Designing an antibody Fv against a thioesterase

The target is a thioesterase from Rhodobacterales: MRQVPTVKQDYLYFEELKTRWRDSDVYGHMNNAVFYEYADTIVNSWLINKGSLNVPSSKTVGLVVETRCTYFSELKFPDLVTAGLKLNKLGNSSVHYEIGLFSNFEEKTAARISFIHVFVDVKTRKPKKIPSKLLEPLKSLMKD

The starting Fv, with each chain numbered sequentially: VH: EVKLQESGGGLVQPGGSLKLSCATSGFSLRADYMYWVRQTPEKRLEWVAYIKMNGGSPYYPDTVKGRFTISRDNAKNTLYLQMSRLKSEDTAMYYCARGPVQRPLIYWGQGTTVTVSS VL: DIVLTQSPSSLSASLGDTITITCHASQNIEDFLSWYQQKPGNIPKLLIYKASMLYTGVPSRFSGSGSGTGFTLTISSLQPEDIATYYCQQAGSNTTTFGGGTKLEIK

Here is the predicted structure of the unmutated complex.
């Protein structure tokens, strides 16, 4: 089933993303790969600001196992993109993020990006429980 | 539908204090920058405060820094402006406004009048 | 601080005229300039953003141009409803400032 645009009210954490001239293709359009970089940037910013103060030894790592982007309108080389973050699902070892990209003053998403982190043991590569220190911060990205 | 409604204006003596409120609905108060902009009796527009998304650091022009404090209560969908040590030049219509980062102010309230007079 | 110098401060013109209003920034603000219309008794309304982009619902007789430090608002085919004060606004830094305004009257 095809997704529809979401609105800013659907998201719980926001970051402004500065665009770069190097992010545009030869036609002046935002490079598709850049949207996934934006998604990664807001997730990392949230983890720094809300999720953890100090990242300890990495016996457990989060791997991106699925990524999907749905486009609703064109993002031209704008000076400002706002990214909103929420969780669609919080599993035992998986986190299902959604990022909405908004151009300038628009209330509806220009793009919705979903991706799944699966936490794994570094040595065995098998799924492992989400670190307990992340659970309450992650719950704050879910609508009640 | 996005709505902004200011309140709390009034007549106050120089040196006094006043707290303005801006009730909001129809949007996520944390999603954009929120602004206080005033219009003087001479019809000049002056920015007096903004607060960044997510509860980021507030910003003020030098003319009000140290005297005015912008804040918000996301649970009540309300933006505030605490004004202290008021001067006659603070007399103005005060608007709350909403806009994206470094972008135009698209949504404006109707304003509330502050008069500082001895 | 970035100072916006707007000229003229007032302007009287006839219906059907084309007029221009200028806004000069004391520093390079790229294209981070917006124009607002404020009719008597009303709140300001956005006309132009990003120096030249027409906001939704604004008549095409309004246009904006410029970059860097010099900017122009052009209103062609003046209509009676264009009686207003016009303001420019910059957002090229952590501060934002407005021009002094241009009062337009139709004679």
């Amino acid at each position: 089933m095809r997704q529809v645009p979401t609105v800013k009210q659907d998201y719980l954490y926001f970051e402004e993303l500065k665009t770069r001239w190097r992010d545009s293709d030869v036609y002046g359009h935002m490079n598709n790969a850049v949207f996934y970089e934006y998604a990664d940037t807001i997730v990392n910013s949230w983890l720094i600001n809300k999720g953890s103060l100090n990242v300890p030894s990495s016996k457990t790592v989060g791997l991106v196992v699925e990524t999907r982007c749905t486009y609703f309108s064109e993002l031209k080389f704008p000076d400002l993109v706002t990214a909103g973050l929420k969780l669609n699902k919080l599993g035992n070892s998986s986190v299902h993020y959604e990022i909405g990209l908004f151009s300038n003053f628009e209330e509806k998403t220009a793009a919705r990006i979903s991706f799944i982190h699966v936490f794994v043991d570094v040595k065995t590569r098998k799924p492992k429980k989400i670190p307990s220190k992340l659970l309450e911060p992650l719950k704050s990205l879910m609508k009640d | 539908e996005v709505k902004l409604q200011e309140s709390g204006g009034g007549l106050v003596q120089p040196g006094g204090s006043l707290k303005l409120s801006c009730a909001t609905s129809g949007f996520s108060l944390r999603a954009d920058y929120m602004y206080w902009v005033r219009q003087t009796p001479e019809k000049r527009l002056e920015w007096v405060a903004y607060i960044k998304m997510n509860g980021g650091s507030p910003y003020y022009p030098d003319t009000v820094k140290g005297r005015f404090t912008i804040s918000r209560d996301n649970a009540k969908n309300t933006l505030y402006l605490q004004m202290s040590r008021l001067k006659s030049e603070d007399t103005a219509m005060y608007y709350c406004a909403r806009g994206p980062v470094q972008r135009p102010l698209i949504y404006w309230g109707q304003g509330t009048t502050v008069t500082v007079s001895s | 601080d970035i100072v916006l110098t707007q000229s003229p401060s007032s302007l009287s013109a006839s219906l059907g005229d084309t007029i221009t209003i200028t806004c000069h920034a004391s520093q390079n603000i790229e294209d981070f300039l917006s124009w607002y219309q404020q009719k008597p008794g009303n709140i300001p309304k956005l006309l132009i953003y990003k120096a030249s982009m027409l906001y939704t619902g604004v008549p095409s007789r309004f246009s904006g141009s410029g970059s860097g430090t010099g900017f122009t608002l052009t209103i062609s085919s003046l209509q009676p409803e264009d009686i207003a004060t016009y303001y420019c606004q910059q957002a090229g830094s952590n501060t934002t400032t407005f021009g002094g305004g241009t009062k337009l009257e139709i004679k």

Every structure here is predicted, and every verdict on binding is computed from those models rather than measured.

What happens if heavy D32G in CDR-H1, heavy I106V in CDR-H3 and light Y55F in CDR-L2 are made together?

Prediction: The mutant scores below the starting design, which remains the parent sequence. All three mutations trim a side chain, but neither antibody is placed reliably on the target, so contacts cannot explain the loss.

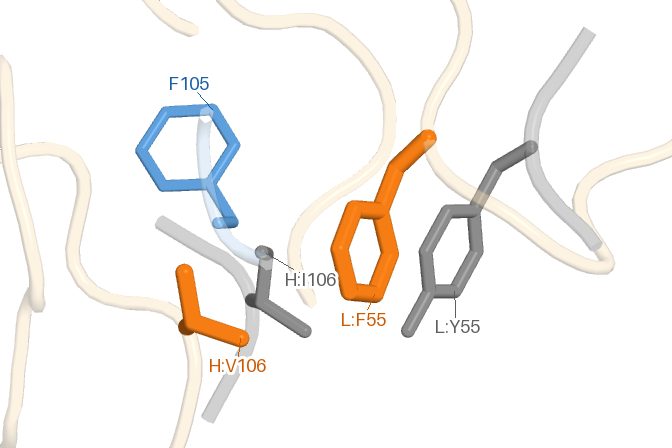
Heavy I106V and light Y55F with target Phe105, old side chains in gray, new ones in orange and target residues in blue. Throughout, dashed lines are the polar contacts of just the one model drawn; a bond that most other predictions lack is treated as absent in the text.

How about heavy S28R and Y33F in CDR-H1, with heavy Y107R in CDR-H3?

Prediction: The calculation disfavors this set. It adds positive charge to both loops, but without a dependable model of the complex the cause stays open.

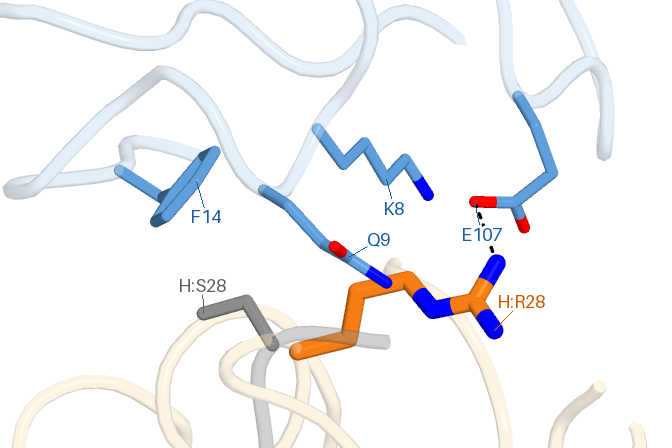
Heavy S28R with target Lys8, Gln9, Phe14 and Glu107.

What does light Y55F do alone?

Prediction: Predicted binding is about the same, the placement is still uncertain, and the parent stays. Removing this hydroxyl is probably not enough to explain the first mutant's loss.

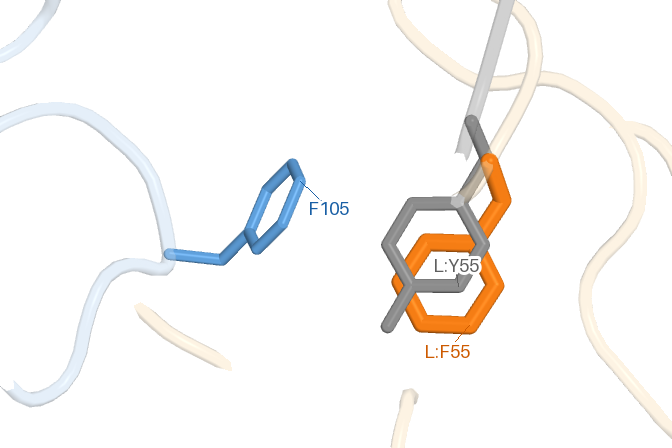
Light Y55F with target Phe105.

Where do heavy V101N and R103K in CDR-H3, plus light D31K in CDR-L1, leave the design?

Prediction: It scores roughly level with the parent and is not kept. The model does settle on an arrangement, with heavy Asn101 hydrogen-bonded to target Glu16 and neither new lysine in steady contact. A plausible hydrogen bond need not mean a better design.

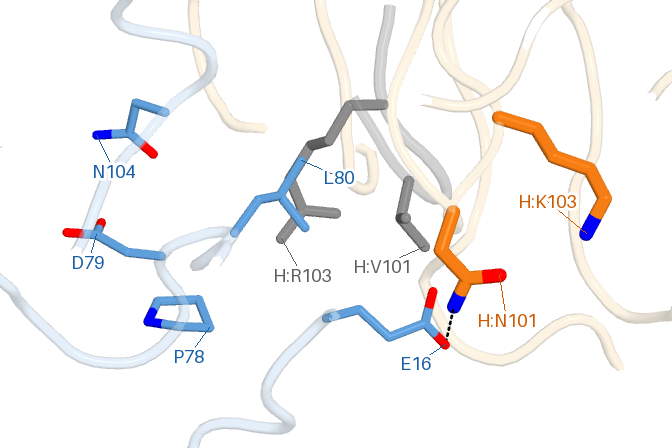
Heavy V101N and R103K with target Glu16, Pro78, Asp79, Leu80 and Asn104.

Does heavy P100L, in CDR-H3, make a difference?

Prediction: Essentially none, so the parent stands. Exchanging proline's rigid ring for a branched hydrophobic side chain leaves the complex unresolved.

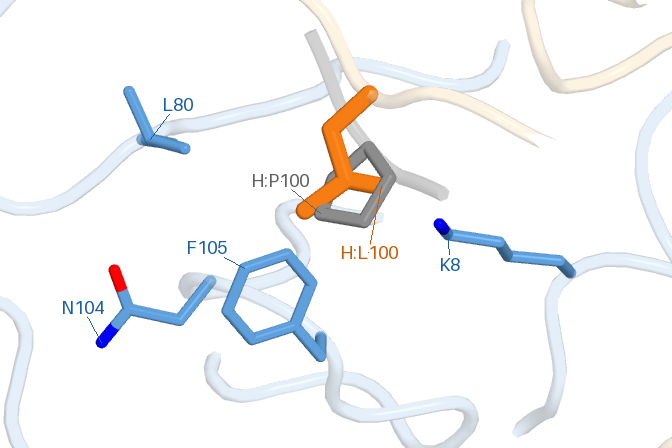
Heavy P100L with target Lys8, Leu80, Asn104 and Phe105.

And heavy P100M, at the same position?

Prediction: Predicted binding is stronger, and this mutant becomes the parent sequence. The antibody now takes a definite position, with heavy Met100 against target Phe105. Since leucine brings no gain, hydrophobicity alone seems insufficient; methionine's longer, flexible chain may fit the aromatic ring better.

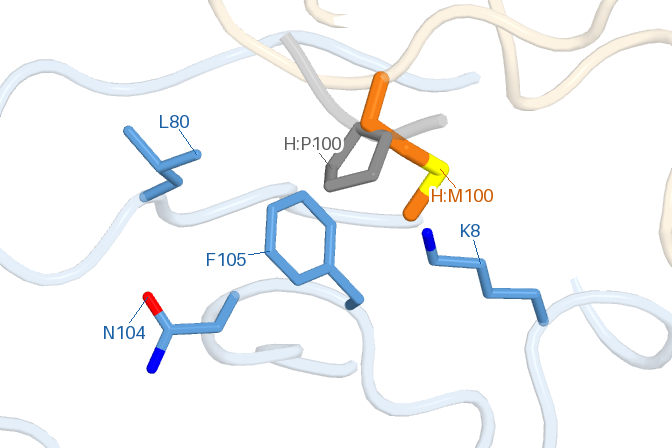
Heavy P100M with target Lys8, Leu80, Asn104 and Phe105.

What follows from heavy R30H in CDR-H1?

Prediction: It scores below the new parent. Heavy Arg30 lies against target Leu12 and Phe14 and hydrogen-bonds to the Leu12 backbone. With histidine the placement becomes uncertain, perhaps because the shorter side chain cannot span that distance.

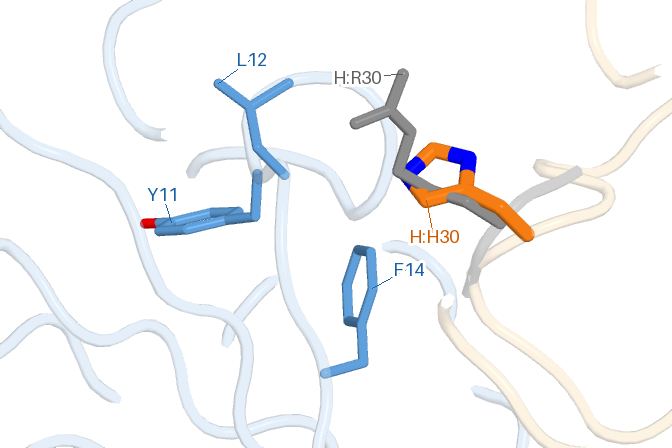
Heavy R30H with target Tyr11, Leu12 and Phe14.

How does the parent respond to heavy F27N and R30L in CDR-H1, with light M53F in CDR-L2?

Prediction: Computed binding is weaker, and the complex loses definition. In the parent, heavy Phe27 only grazes target Gln9 and Glu107, as light Met53 does target Pro78. Losing heavy Arg30 again is a reasonable suspect, though this mutant does not isolate it.

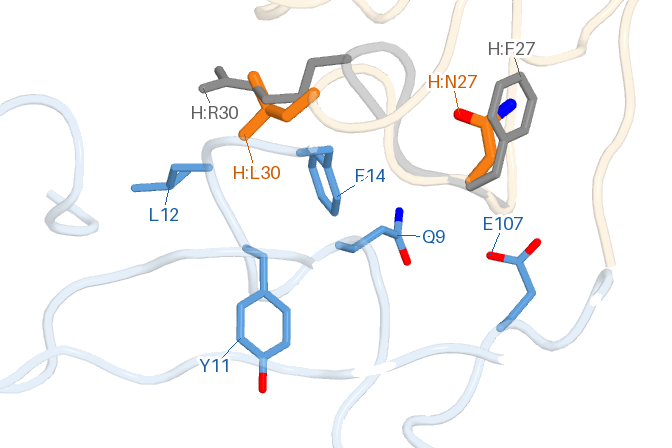
Heavy R30L and F27N, laid onto the parent's pose, with target Gln9, Leu12, Phe14 and Glu107.

What about another CDR-H3 proline, through heavy P104I?

Prediction: The calculation favors it, and it joins the parent sequence. Heavy Ile104 touches target Phe105, as the proline does, and heavy Val101 now reaches that ring too. The loop may be adjusting to enclose it more fully in nonpolar side chains.

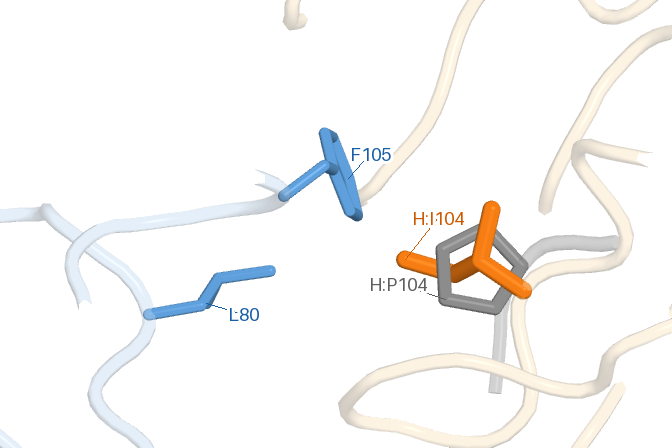
Heavy P104I with target Leu80 and Phe105.

In CDR-H2, what is the effect of heavy N54L?

Prediction: The mutant scores far below the parent. Heavy Asn54 rests against target Tyr13 and Phe14 and hydrogen-bonds to the Phe14 backbone. Leucine's side chain is similar in size but cannot make that bond, which may be why no reliable complex emerges.

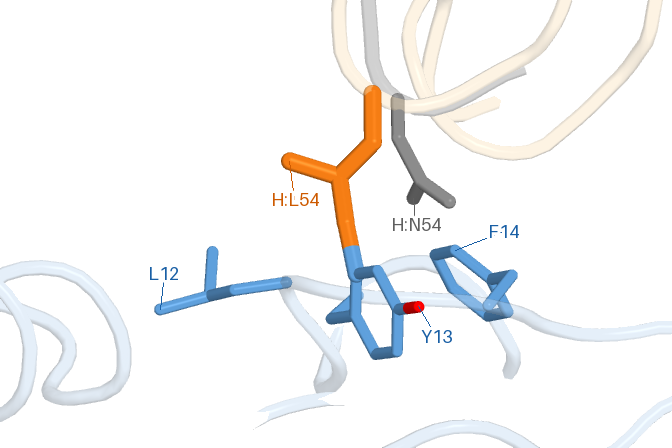
Heavy N54L with target Leu12, Tyr13 and Phe14.

What if heavy M53R in CDR-H2 is paired with light M53R in CDR-L2?

Prediction: The pair scores above the parent, and both are carried forward. Heavy Met53 contacts target Phe14, Glu15 and Glu16; arginine gives up Glu15, keeps the others and forms a salt bridge with Glu16. Light Arg53 turns a glancing touch on target Pro78 into close packing and a hydrogen bond to its backbone. Either mutation, or both, could supply the gain.

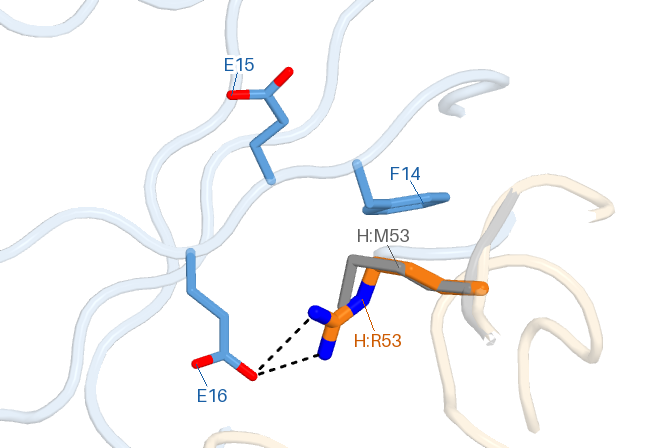
Heavy M53R with target Phe14, Glu15 and Glu16.

How do heavy F27Y and A31I in CDR-H1 fare alongside light R53K?

Prediction: Predicted binding is much weaker, with no trustworthy placement. Heavy Ala31 sits against target Phe14, where isoleucine may be too bulky, and lysine may not reproduce light Arg53's bond to target Pro78. Neither effect can be separated from that of heavy F27Y.

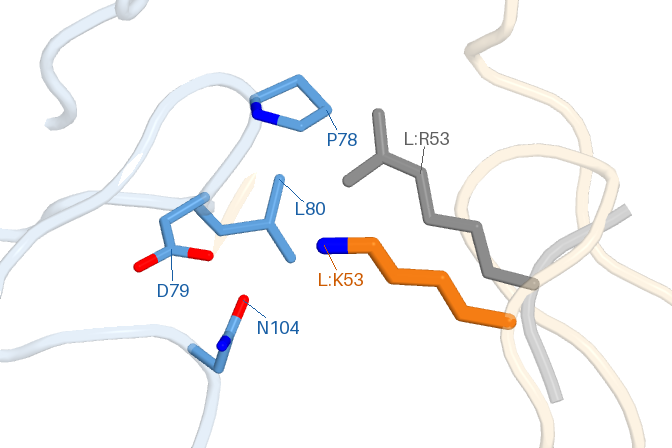
Light R53K with target Pro78, Asp79, Leu80 and Asn104.

And if heavy F27Y comes instead with heavy R53G and light Y55H?

Prediction: This set is strongly disfavored by the calculation, and its position is unresolved. Glycine cannot form the salt bridge to target Glu16, and histidine replaces a tyrosine that leans on target Phe105. Both are plausible costs, but heavy F27Y, shared with the previous mutant, may also contribute.

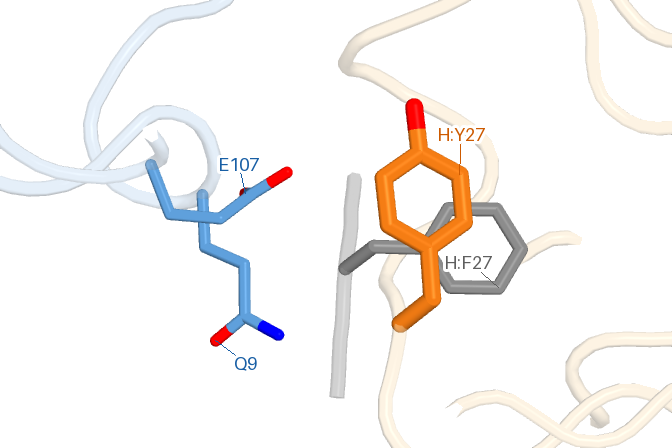
Heavy F27Y with target Gln9 and Glu107.

What does heavy S28W do in CDR-H1?

Prediction: It falls far below the parent. Heavy Ser28 fits against target Lys8 and Gln9, in a helix. The mutant has no settled orientation, suggesting that a large indole ring suits this polar spot poorly.

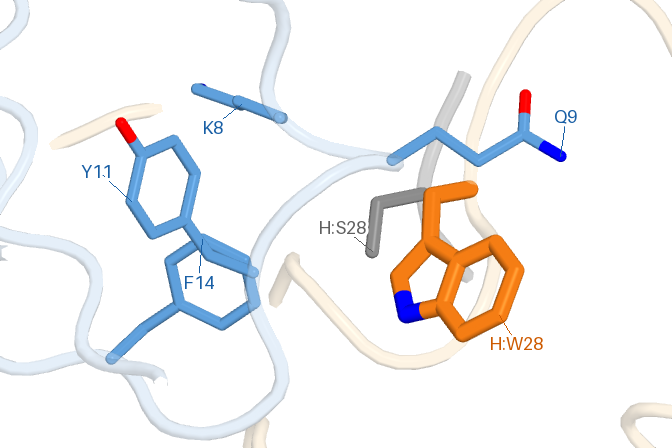
Heavy S28W with target Lys8, Gln9, Tyr11 and Phe14.

What comes of combining heavy N54E, heavy I106F and the framework mutation light Y49L?

Prediction: Modelled binding weakens sharply, and the arrangement becomes uncertain. The mutant replaces heavy Asn54, the partner of the target Phe14 backbone. It also reshapes heavy Ile106 and light Tyr49, which both touch target Phe105, the tyrosine reaching target Leu80 as well. Any of these could matter.

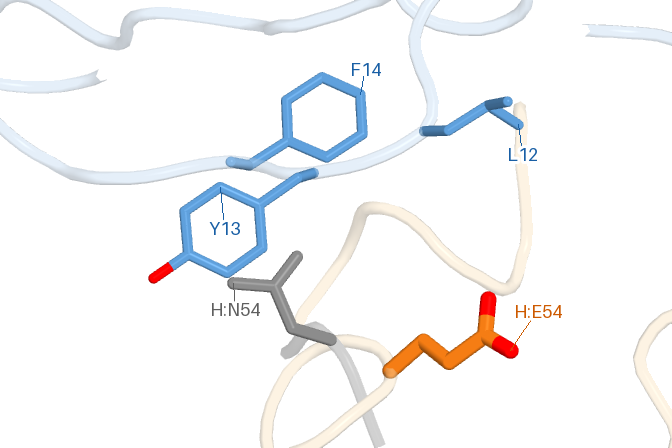
Heavy N54E, laid onto the parent's pose, with target Leu12, Tyr13 and Phe14.

How does heavy A31S with light R53Q compare?

Prediction: It scores below the parent. Heavy Ser31 keeps alanine's contact with target Phe14, whereas light Gln53 loses arginine's packing and hydrogen bond at target Pro78. That points toward the light mutation, without proving it responsible.

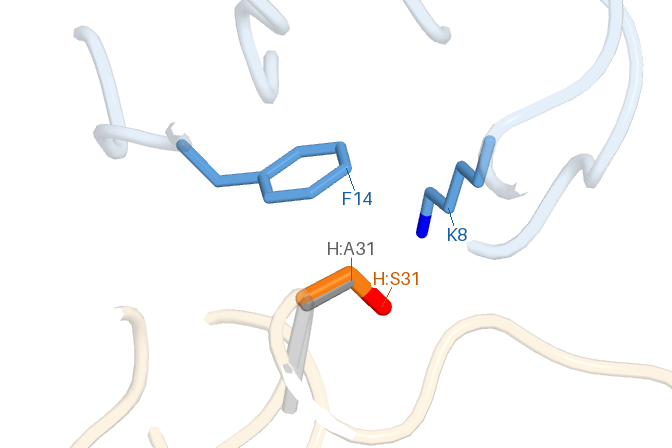
Heavy A31S with target Lys8 and Phe14.

What if heavy A31S is joined by heavy G55D in CDR-H2 and heavy I106V?

Prediction: The calculation favors this mutant, which becomes the parent sequence. Heavy Ser31 and Val106 preserve the contacts with target Phe14 and Phe105, respectively, and heavy Asp55, like the glycine before it, has no lasting target contact. The contacts do not explain the gain, and no single mutation can claim it.

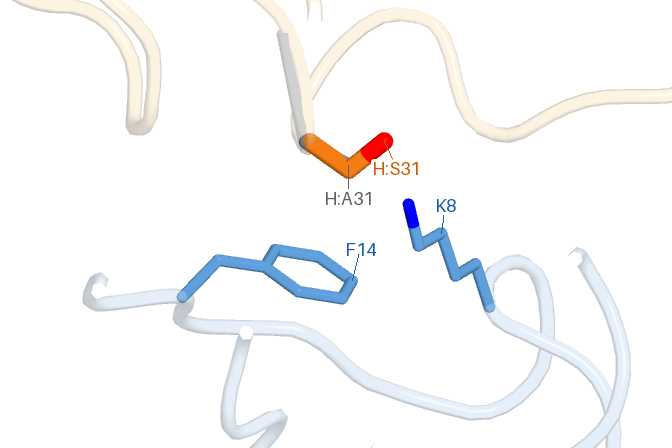
Heavy A31S beside target Lys8 and Phe14.

That mutant is the best overall, scoring far above the start with a confidently modelled interface. It carries heavy A31S, M53R, G55D, P100M, P104I and I106V, plus light M53R.

Its sequence is: VH: EVKLQESGGGLVQPGGSLKLSCATSGFSLRSDYMYWVRQTPEKRLEWVAYIKRNDGSPYYPDTVKGRFTISRDNAKNTLYLQMSRLKSEDTAMYYCARGMVQRILVYWGQGTTVTVSS VL: DIVLTQSPSSLSASLGDTITITCHASQNIEDFLSWYQQKPGNIPKLLIYKASRLYTGVPSRFSGSGSGTGFTLTISSLQPEDIATYYCQQAGSNTTTFGGGTKLEIK

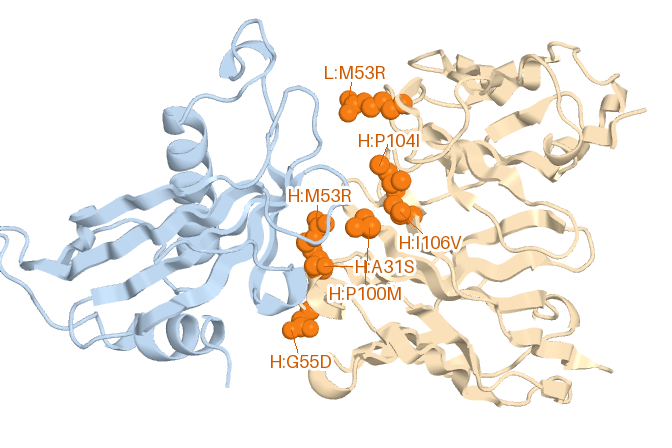
The whole final complex, with the target in pale blue, the binder in pale orange and side chains that differ from the start as orange spheres.

So what does this target want from a binder? The predictions favor a nonpolar enclosure for target Phe105, built from heavy Met100, Val101, Ile104 and Val106 and the rings of light Tyr49 and Tyr55. Heavy Val101 and Gln102 and light Tyr49 and Lys50 cover target Leu80. Shape seems to matter, since methionine helps at heavy position 100 and leucine does not.

Along the target strand from Leu12 to Glu16, they favor long arginines at heavy positions 30 and 53, the latter pairing with target Glu16, a small residue at heavy 31, and heavy Asn54 bonding to the target backbone. Light Arg53 supplies another backbone bond, at target Pro78. Heavy Arg98, never varied, forms a salt bridge with target Glu107, though it lies near the like charge of target Lys8.

The predictions argue against tryptophan at heavy 28, histidine at heavy 30 and leucine at heavy 54. Less certainly, because those mutations come in groups, they also discourage giving up Arg53 on either chain or the light tyrosines around target Phe105.